The target is the C-terminal region of the sporulation initiation factor Spo0A.

Target sequence: MNETEKILCSIGITPNFKGYGYILEAVDILHEHPHKSMEGLYKEIQCKYKVKTWQSVRNAIRYCVARLQVKSNKEAFEKIFEIKLQEDTNIKNSVFLQLIAKNRHY

Starting binder sequence: MLTEEDAKIILKILEENPDPGSFEFFREMIKEAEKNPNPEQSEEQKELVERIKEVMKELLEENGEEGGEDDD

Modelled complex:
């Protein structure tokens, strides 16, 4: 299990979510292309996974990210990235993906 | 399996972004959950699932009603 997969599982995002694989792909793309637009990112994943709409890719990822509103997942996320989220923080997909992409170690 | 927390998350996302693409994703999740019911599902979870269906129905009528049936 790679480092990104370990992070996702630690924050309650497991392989049974459709967005799990999309997040892994998104992080890989952003590692090589850190300035890629979010729409371009979703469309690339859409094409690779043959998803009907790019909005479905966005929402599969959104559902995973929104799980940070669960307290234990939020606390794990804060510990991993050494940050403090406000009580009602609604992290954007872009912020979430960039934090993971930049946190990778050799 | 939808938990109570999952249902609350879905409602929040639907309220944030009521576009047709997001409805298909969540409709498929609900359909799958209904095919494999969890016997431990609480009454609150059942109520939340029904609210999700109601919200999606209202949003579809608001955004997509004119694409429907015209037999004339």
């Amino acid at each position: 299990m790679n480092e990104t997969e370990k992070i996702l599982c630690s924050i309650g995002i497991t392989p049974n979510f459709k967005g799990y694989g999309y997040i892994l792909e998104a992080v890989d793309i952003l590692h090589e292309h850190p300035h890629k637009s979010m729409e371009g990112l979703y469309k690339e994943i859409q094409c690779k996974y043959k998803v009907k709409t790019w909005q479905s890719v966005r929402n599969a990822i959104r559902y995973c990210v929104a799980r940070l509103q669960v307290k234990s997942n939020k606390e794990a996320f804060e510990k991993i990235f050494e940050i403090k989220l406000q009580e009602d923080t609604n992290i954007k997909n872009s912020v979430f993906l960039q934090l993971i992409a930049k946190n990778r170690h050799y | 399996m939808l938990t109570e927390e999952d249902a609350k998350i879905i409602l929040k996302i639907l309220e944030e972004n009521p576009d047709p693409g997001s409805f298909e994703f969540f409709r498929e999740m609900i359909k799958e959950a209904e095919k494999n019911p969890n016997p431990e599902q609480s009454e609150e979870q059942k109520e939340l699932v029904e609210r999700i269906k109601e919200v999606m129905k209202e949003l579809l009528e608001e955004n997509g009603e004119e694409g429907g049936e015209d037999d004339d």

All structures and effects on binding described here are inferred by computation, and none has been observed in an experiment.

What happens with alanine in place of Phe25, in the binder's second helix?

Result: Predicted affinity falls relative to the starting design, which remains the template, the best design so far. The phenylalanine ring rests against the target's Lys18, Asn59, Ala60 and Tyr63. A methyl group probably leaves much of that surface uncovered, and this candidate cannot be placed reliably.

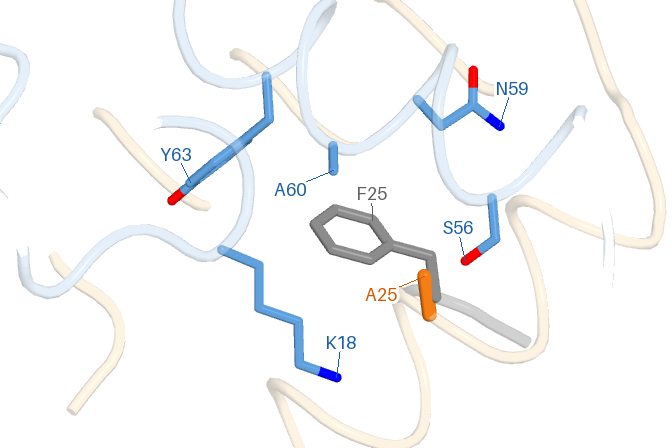
Alanine in place of Phe25, overlaid on the template's pose near target Lys18, Asn59, Ala60 and Tyr63, with the old side chain gray, the new one orange and target residues blue. These views use one predicted model apiece and draw its polar contacts as dashes; the text follows the consensus of the predictions, so the two can differ.

What does glutamate in place of Lys8 do in the binder's first helix?

Result: The swap is expected to enhance affinity, and it enters the template. Neither side chain keeps a hold on the target. Elsewhere, binder Asn17 meets target Arg58 and binder Phe25 meets target Ser56, while binder Asp6 loses its hydrogen bond to target Tyr63. The added negative charge may suit this arginine-rich surface, but no direct contact explains the gain.

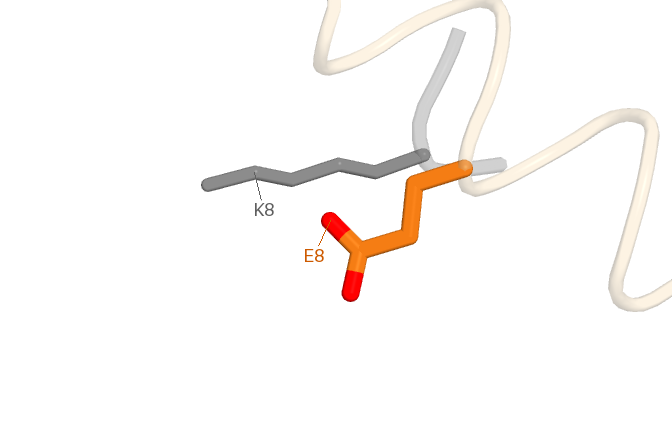
Glutamate in place of Lys8, with no target residue near enough to show.

How does the binder fare with proline in place of Phe25 and serine in place of loop residue Gly68?

Result: The calculation strongly disfavors the pair. The template's Phe25 covers the target patch around Ala60, and its backbone hydrogen-bonds to target Ser56, whereas Gly68 has no regular partner. No dependable binding arrangement emerges, and the two swaps cannot be judged separately.

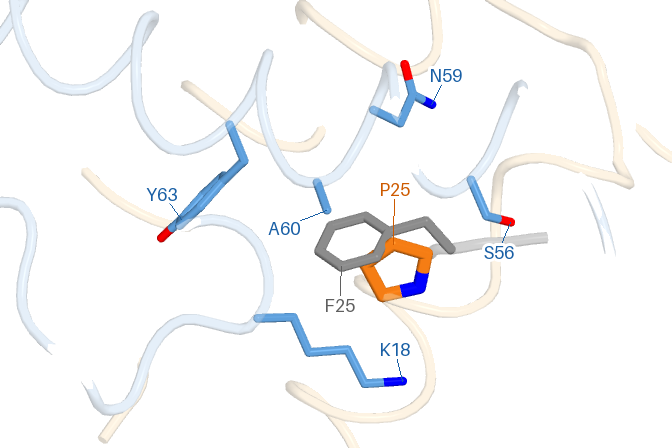
Proline in place of Phe25, beside target Lys18, Ser56, Asn59, Ala60 and Tyr63.

What about glutamate in place of Lys12 in the first helix, with serine in place of Gly68 and phenylalanine in place of Asp71 in the binder's tail?

Result: This candidate is expected to reduce affinity. Glu12 hydrogen-bonds to target Gln69 and Asn90, which the lysine only grazed. Phe71 gains a contact with target Trp54, and position 68 stays free. These contacts do not explain the decline, a reminder that added interactions need not improve a design.

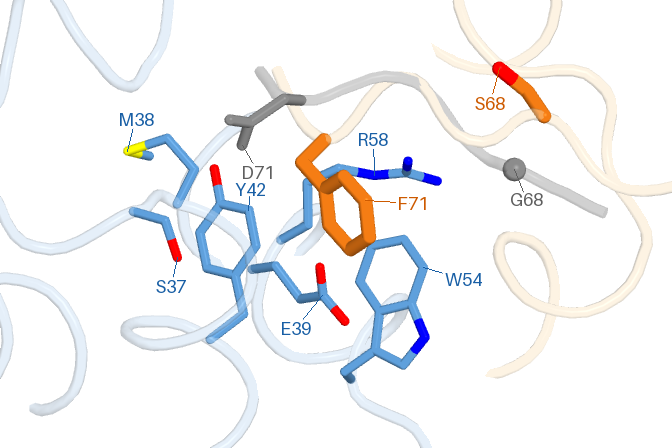
Phenylalanine in place of Asp71 and serine in place of Gly68, with target residues including Tyr42, Trp54 and Arg58.

What follows from aspartate in place of Asn17, in the loop after the binder's first helix, together with proline in place of Phe25?

Result: Predicted affinity falls sharply. Asn17 lies against target Arg58, so an acid might seem a natural partner, but the model gives no trustworthy complex in which to check. Both proline candidates so far give up the ring's contacts, though each also carries another swap.

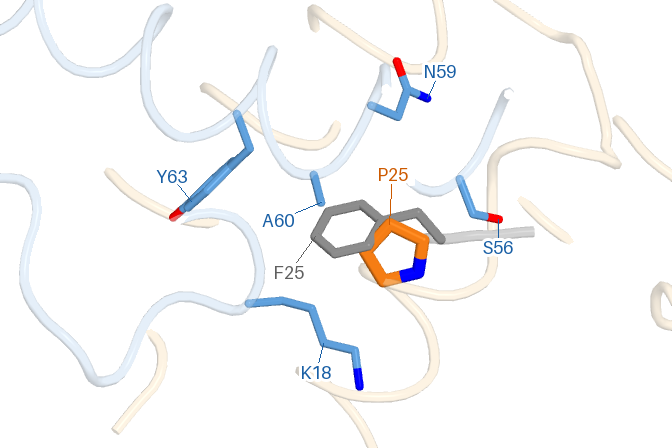
Proline in place of Phe25, shown with target Lys18, Ser56, Asn59, Ala60 and Tyr63.

How do lysine in place of Gly21 and glycine in place of Ser22, both in that loop, work with serine in place of Gly68?

Result: The calculation strongly favors this candidate, and all three swaps join the template. Lys21 keeps the backbone hydrogen bond to target Thr53 and adds contact with Gln55. Gly22 keeps the backbone bond to target Asn59 but gives up serine's bond to Arg58, while Ser68 finds no partner.

Binder Asn17 and Asp19 also loosen from target Arg58. Meanwhile, binder Asp6 regains its bond to target Tyr63, and binder Ile9 meets target Arg67. A flexible glycine may let the loop and first helix settle better, although no swap is isolated.

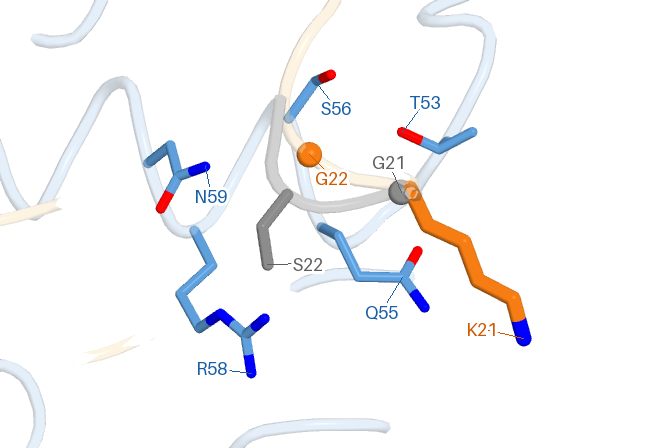
Lysine in place of Gly21 and glycine in place of Ser22, near target Thr53, Gln55, Arg58 and Asn59.

What is the effect of histidine in place of Asp6, in the binder's first helix?

Result: A large drop in affinity is predicted. Aspartate both hydrogen-bonds to target Tyr63 and forms a salt bridge with Arg67. Histidine is bulkier and lacks the negative charge, which may be why the binder's position becomes uncertain.

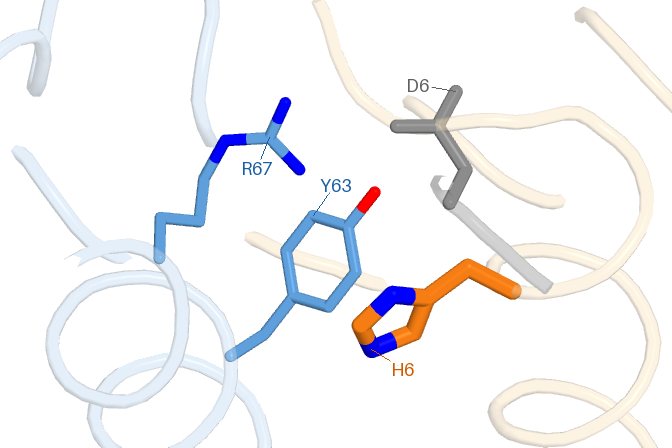
Histidine in place of Asp6, overlaid on the template's pose beside target Tyr63 and Arg67.

And leucine in place of Asp6, with serine in place of Glu24 in the second helix?

Result: These swaps are expected to reduce affinity greatly. Leucine can make neither of aspartate's polar bonds, and serine cannot reproduce Glu24's salt bridge to target Lys52. Either loss could contribute, and the complex is too uncertain to tell more.

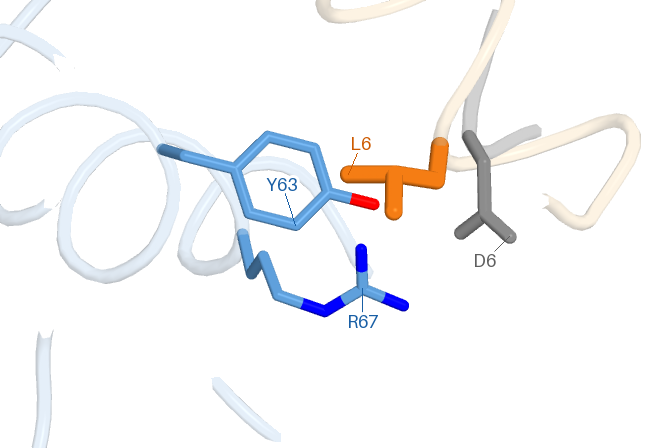
Leucine in place of Asp6, overlaid on the template's pose beside target Tyr63 and Arg67.

How does the binder respond to leucine in place of both Glu5 and Ile9 in the first helix, plus glutamate in place of Phe26 in the second?

Result: The combination is strongly disfavored by the calculation. Leu5 sits against target Val70, which glutamate only brushed, and Leu9 extends isoleucine's contacts with target Tyr63 and Arg67 to Ala66 and Gln69. Glu26 hydrogen-bonds to target Asn59, where the ring used to lie.

Despite other added contacts, binder Phe25 leaves target Ser56, and binder Lys12 approaches the similarly charged target Arg62. That repulsion, or the loss of Phe26's nonpolar bulk, may outweigh the gains.

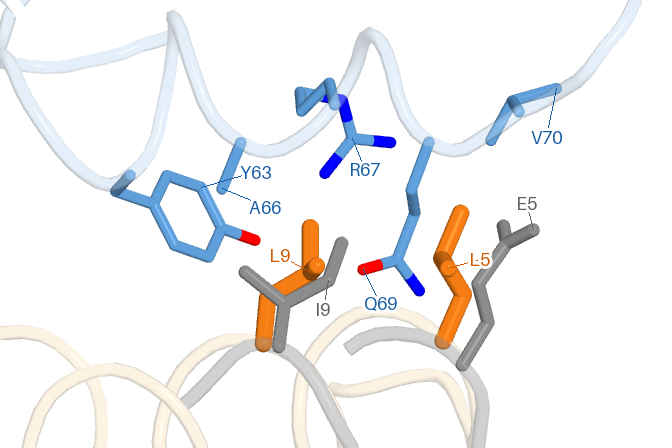
Leucine in place of Glu5 and Ile9, near target Tyr63, Ala66, Arg67, Gln69 and Val70.

What does asparagine in place of Lys21 do to the binder?

Result: Predicted affinity falls steeply. Lysine touches target Gln55 and bonds to Thr53 through its backbone, whereas asparagine keeps no consistent contact here. The long side chain may help seat the loop, though glycine made the same backbone bond, so that bond does not require lysine.

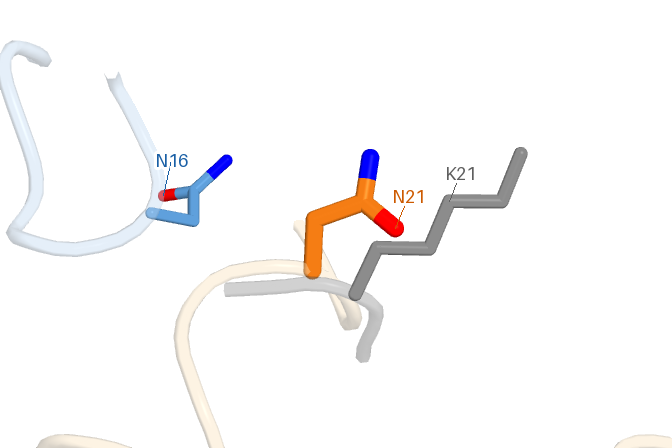
Asparagine in place of Lys21, with the template overlaid on the candidate's pose and target Asn16 shown.

What if the binder's acids trade places, with aspartate in place of Glu5 and glutamate in place of Asp6?

Result: The calculation weighs heavily against the exchange, and no reliable complex is found. Glu5 only skims target Val70, while Asp6 engages Tyr63 and Arg67. Since total charge is unchanged, side-chain length or helix stability is a likelier cause.

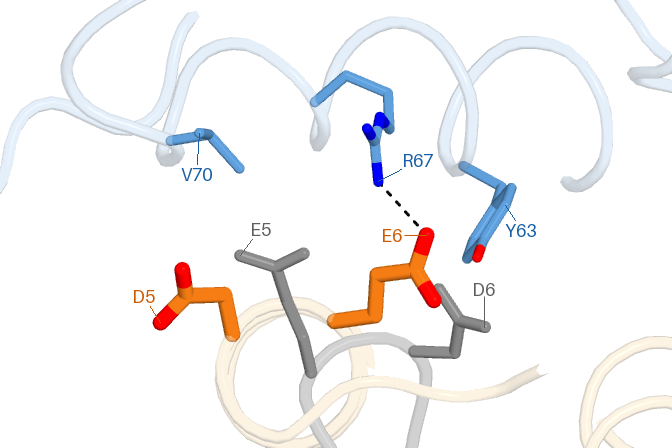
Aspartate in place of Glu5 and glutamate in place of Asp6, near target Tyr63, Arg67 and Val70.

How does phenylalanine in place of Ile13 fare in the binder's first helix?

Result: It is expected to reduce affinity substantially. Isoleucine nestles against target Arg62 and Tyr63. A rigid ring may be too large for that space, although the candidate's placement is too doubtful to show a clash.

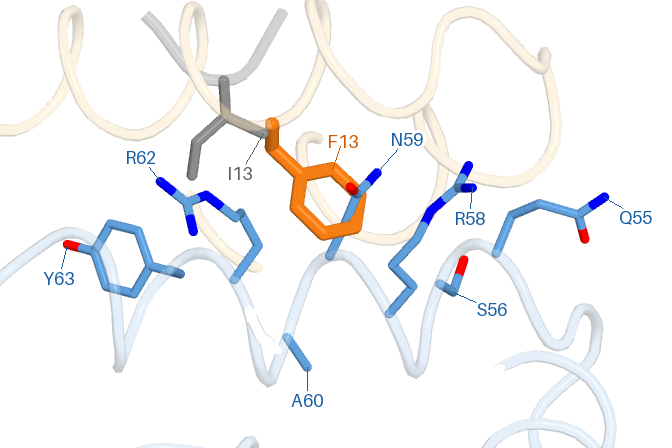
Phenylalanine in place of Ile13, overlaid on the template's pose near target Asn59, Arg62 and Tyr63.

What about glutamate in place of Asp6 on its own?

Result: Predicted affinity falls. Glutamate makes only glancing contact with target Tyr63 and Arg67, where aspartate formed a hydrogen bond and a salt bridge. The extra methylene probably misplaces the carboxylate, so charge alone seems insufficient. The loss is smaller than with both acids exchanged, suggesting that Asp5 added a cost there.

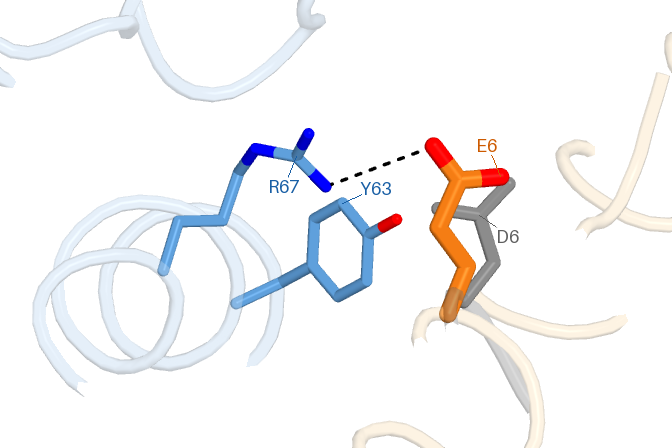
Glutamate in place of Asp6, beside target Tyr63 and Arg67.

What comes of glutamine in place of Glu24 and tyrosine in place of Glu28, along the binder's second helix?

Result: This candidate is strongly disfavored by the calculation. The glutamates form salt bridges with target Lys52 and Lys18, respectively. Neutral replacements cannot pair charges, which plausibly explains why no definite complex forms in the model, but their shares of the loss are unknown.

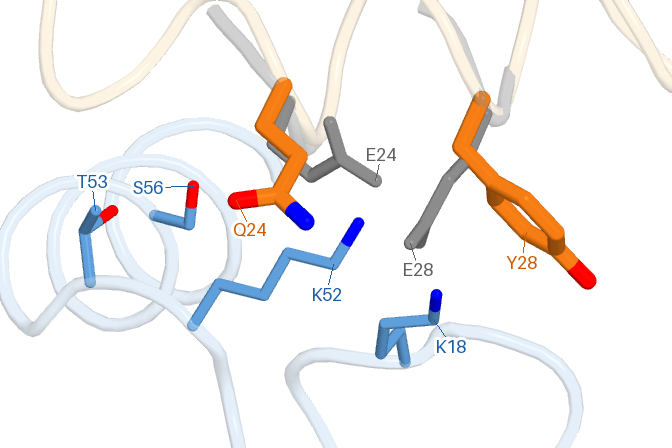
Glutamine in place of Glu24 and tyrosine in place of Glu28, overlaid on the template's pose near target Lys18 and Lys52.

How does asparagine in place of Lys21 combine with valine in place of Phe25?

Result: Together they are expected to reduce affinity. This time Asn21 retains the contacts with target Thr53 and Gln55. Valine still touches target Ser56, Asn59 and Ala60 but does not reach Lys18 or Tyr63. The penalty is milder than for Asn21 alone, hinting that neighboring positions affect each other and that a smaller residue at 25 is not always harmful.

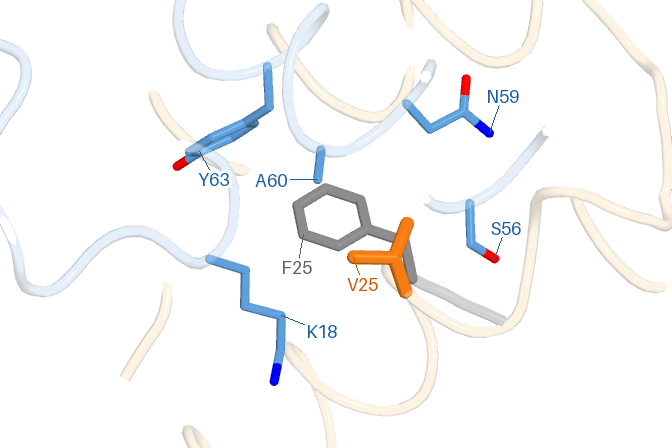
Valine in place of Phe25, beside target Lys18, Ser56, Asn59, Ala60 and Tyr63.

What happens to the binder with leucine in place of Ile10, alanine in place of Ile13 and aspartate in place of Asn17?

Result: Predicted affinity drops a long way, and the binding arrangement is unresolved. Both isoleucines lean on target Tyr63, with Ile13 also against Arg62, while Asn17 just brushes Arg58. Reshaping one nonpolar side chain and trimming the other probably weakens the fit around the tyrosine, though Asp17 may contribute.

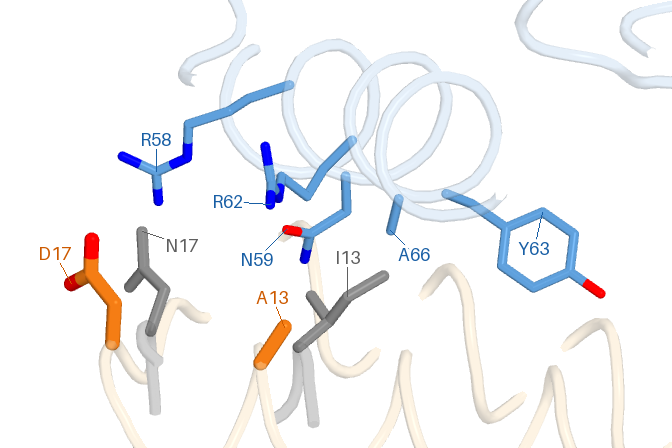
Alanine in place of Ile13 and aspartate in place of Asn17, overlaid on the template's pose near target Arg58, Arg62 and Tyr63.

How does the binder fare with proline in place of Phe25 and phenylalanine in place of Asp71?

Result: Predicted affinity rises, and both swaps pass into the template. Proline touches target Ser56 and Ala60, giving up the ring's contacts with Lys18, Asn59 and Tyr63. Phe71, like the aspartate, has no lasting partner. Binder Ile9 gains contact with target Ala66, and the backbone of binder Lys21 bonds to target Ser56.

The earlier proline candidates lacked Lys21 and Gly22, so proline may suit the early part of this helix only with the revised loop. Its effect cannot be separated from that of Phe71.

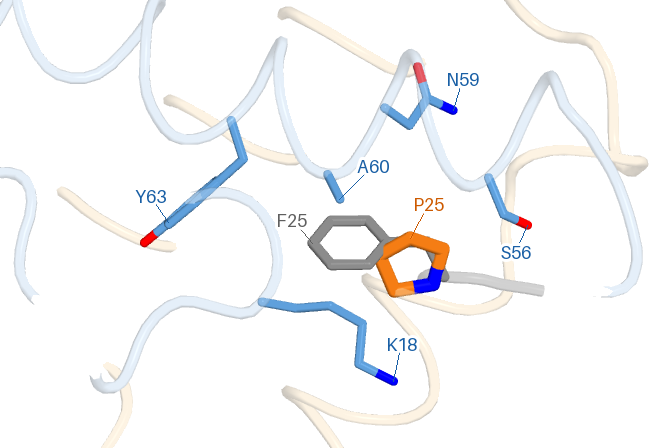
Proline in place of Phe25, with target Lys18, Ser56, Asn59, Ala60 and Tyr63 around it.

What about glutamate in place of Gly22, threonine in place of Phe26 and isoleucine in place of Glu28?

Result: The three swaps are expected to reduce affinity markedly. Gly22's backbone and Phe26's ring both meet target Asn59, and Glu28 pairs with target Lys18. A stiffer loop, a missing ring or a lost charge could each explain why the model cannot position this candidate with assurance.

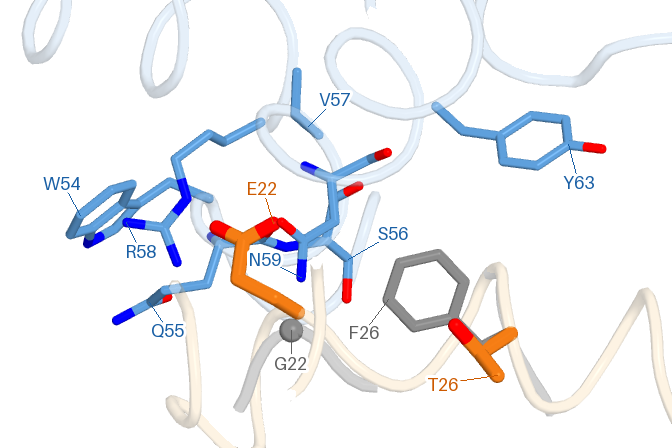
Glutamate in place of Gly22 and threonine in place of Phe26, overlaid on the template's pose near target Ser56, Arg58 and Asn59.

What does glutamate in place of Arg51 do in the binder's third helix?

Result: The calculation strongly disfavors it and yields no credible complex. Arg51 has no persistent contact with the target, so the interface does not explain this. Reversing the charge might disturb the binder's own fold.

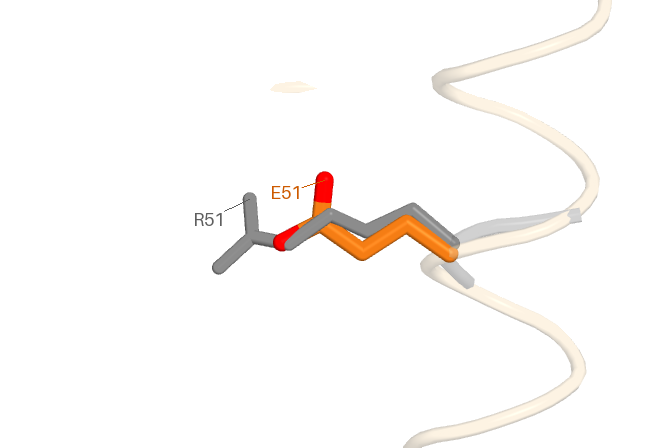
Glutamate in place of Arg51, overlaid on the template's pose, with no target residue close enough to appear.

The best design carries Glu8, Lys21, Gly22, Pro25, Ser68 and Phe71. Its predicted affinity is far above that of the start, and its interface is modelled with confidence.

Final binder sequence: MLTEEDAEIILKILEENPDPKGFEPFREMIKEAEKNPNPEQSEEQKELVERIKEVMKELLEENGEEGSEDFD

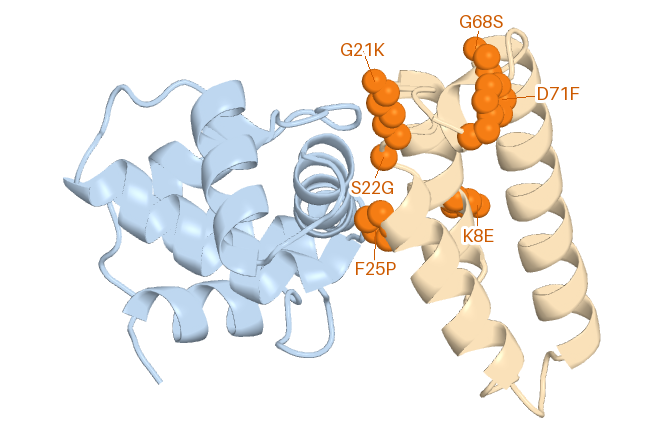
The whole final complex, with the target pale blue, the binder pale orange and side chains that differ from the start as orange spheres.

The predictions favor a binder that surrounds target Tyr63 with nonpolar side chains, here Ile9, Ile10, Ile13 and Met29, and anchors a short acid, Asp6, to target Tyr63 and Arg67. Around this core, binder Glu16 engages target Arg62 and Asn90, binder Asn17 bonds to target Arg58, and binder Glu28 pairs with target Lys18.

In the loop, they favor the long Lys21 beside target Gln55 and the flexible Gly22, with backbone bonds to target Thr53, Ser56 and Asn59. With that loop, a compact proline fits at binder position 25 against target Ser56 and Ala60, while the ring of binder Phe26 lies on target Asn59.

They argue against lengthening or neutralizing the binder's Asp6, putting an aromatic ring at 13, shortening Lys21 to asparagine or reversing the charge of Arg51. Candidates that remove the acids at 24 or 28 are also disfavored, though always alongside other swaps.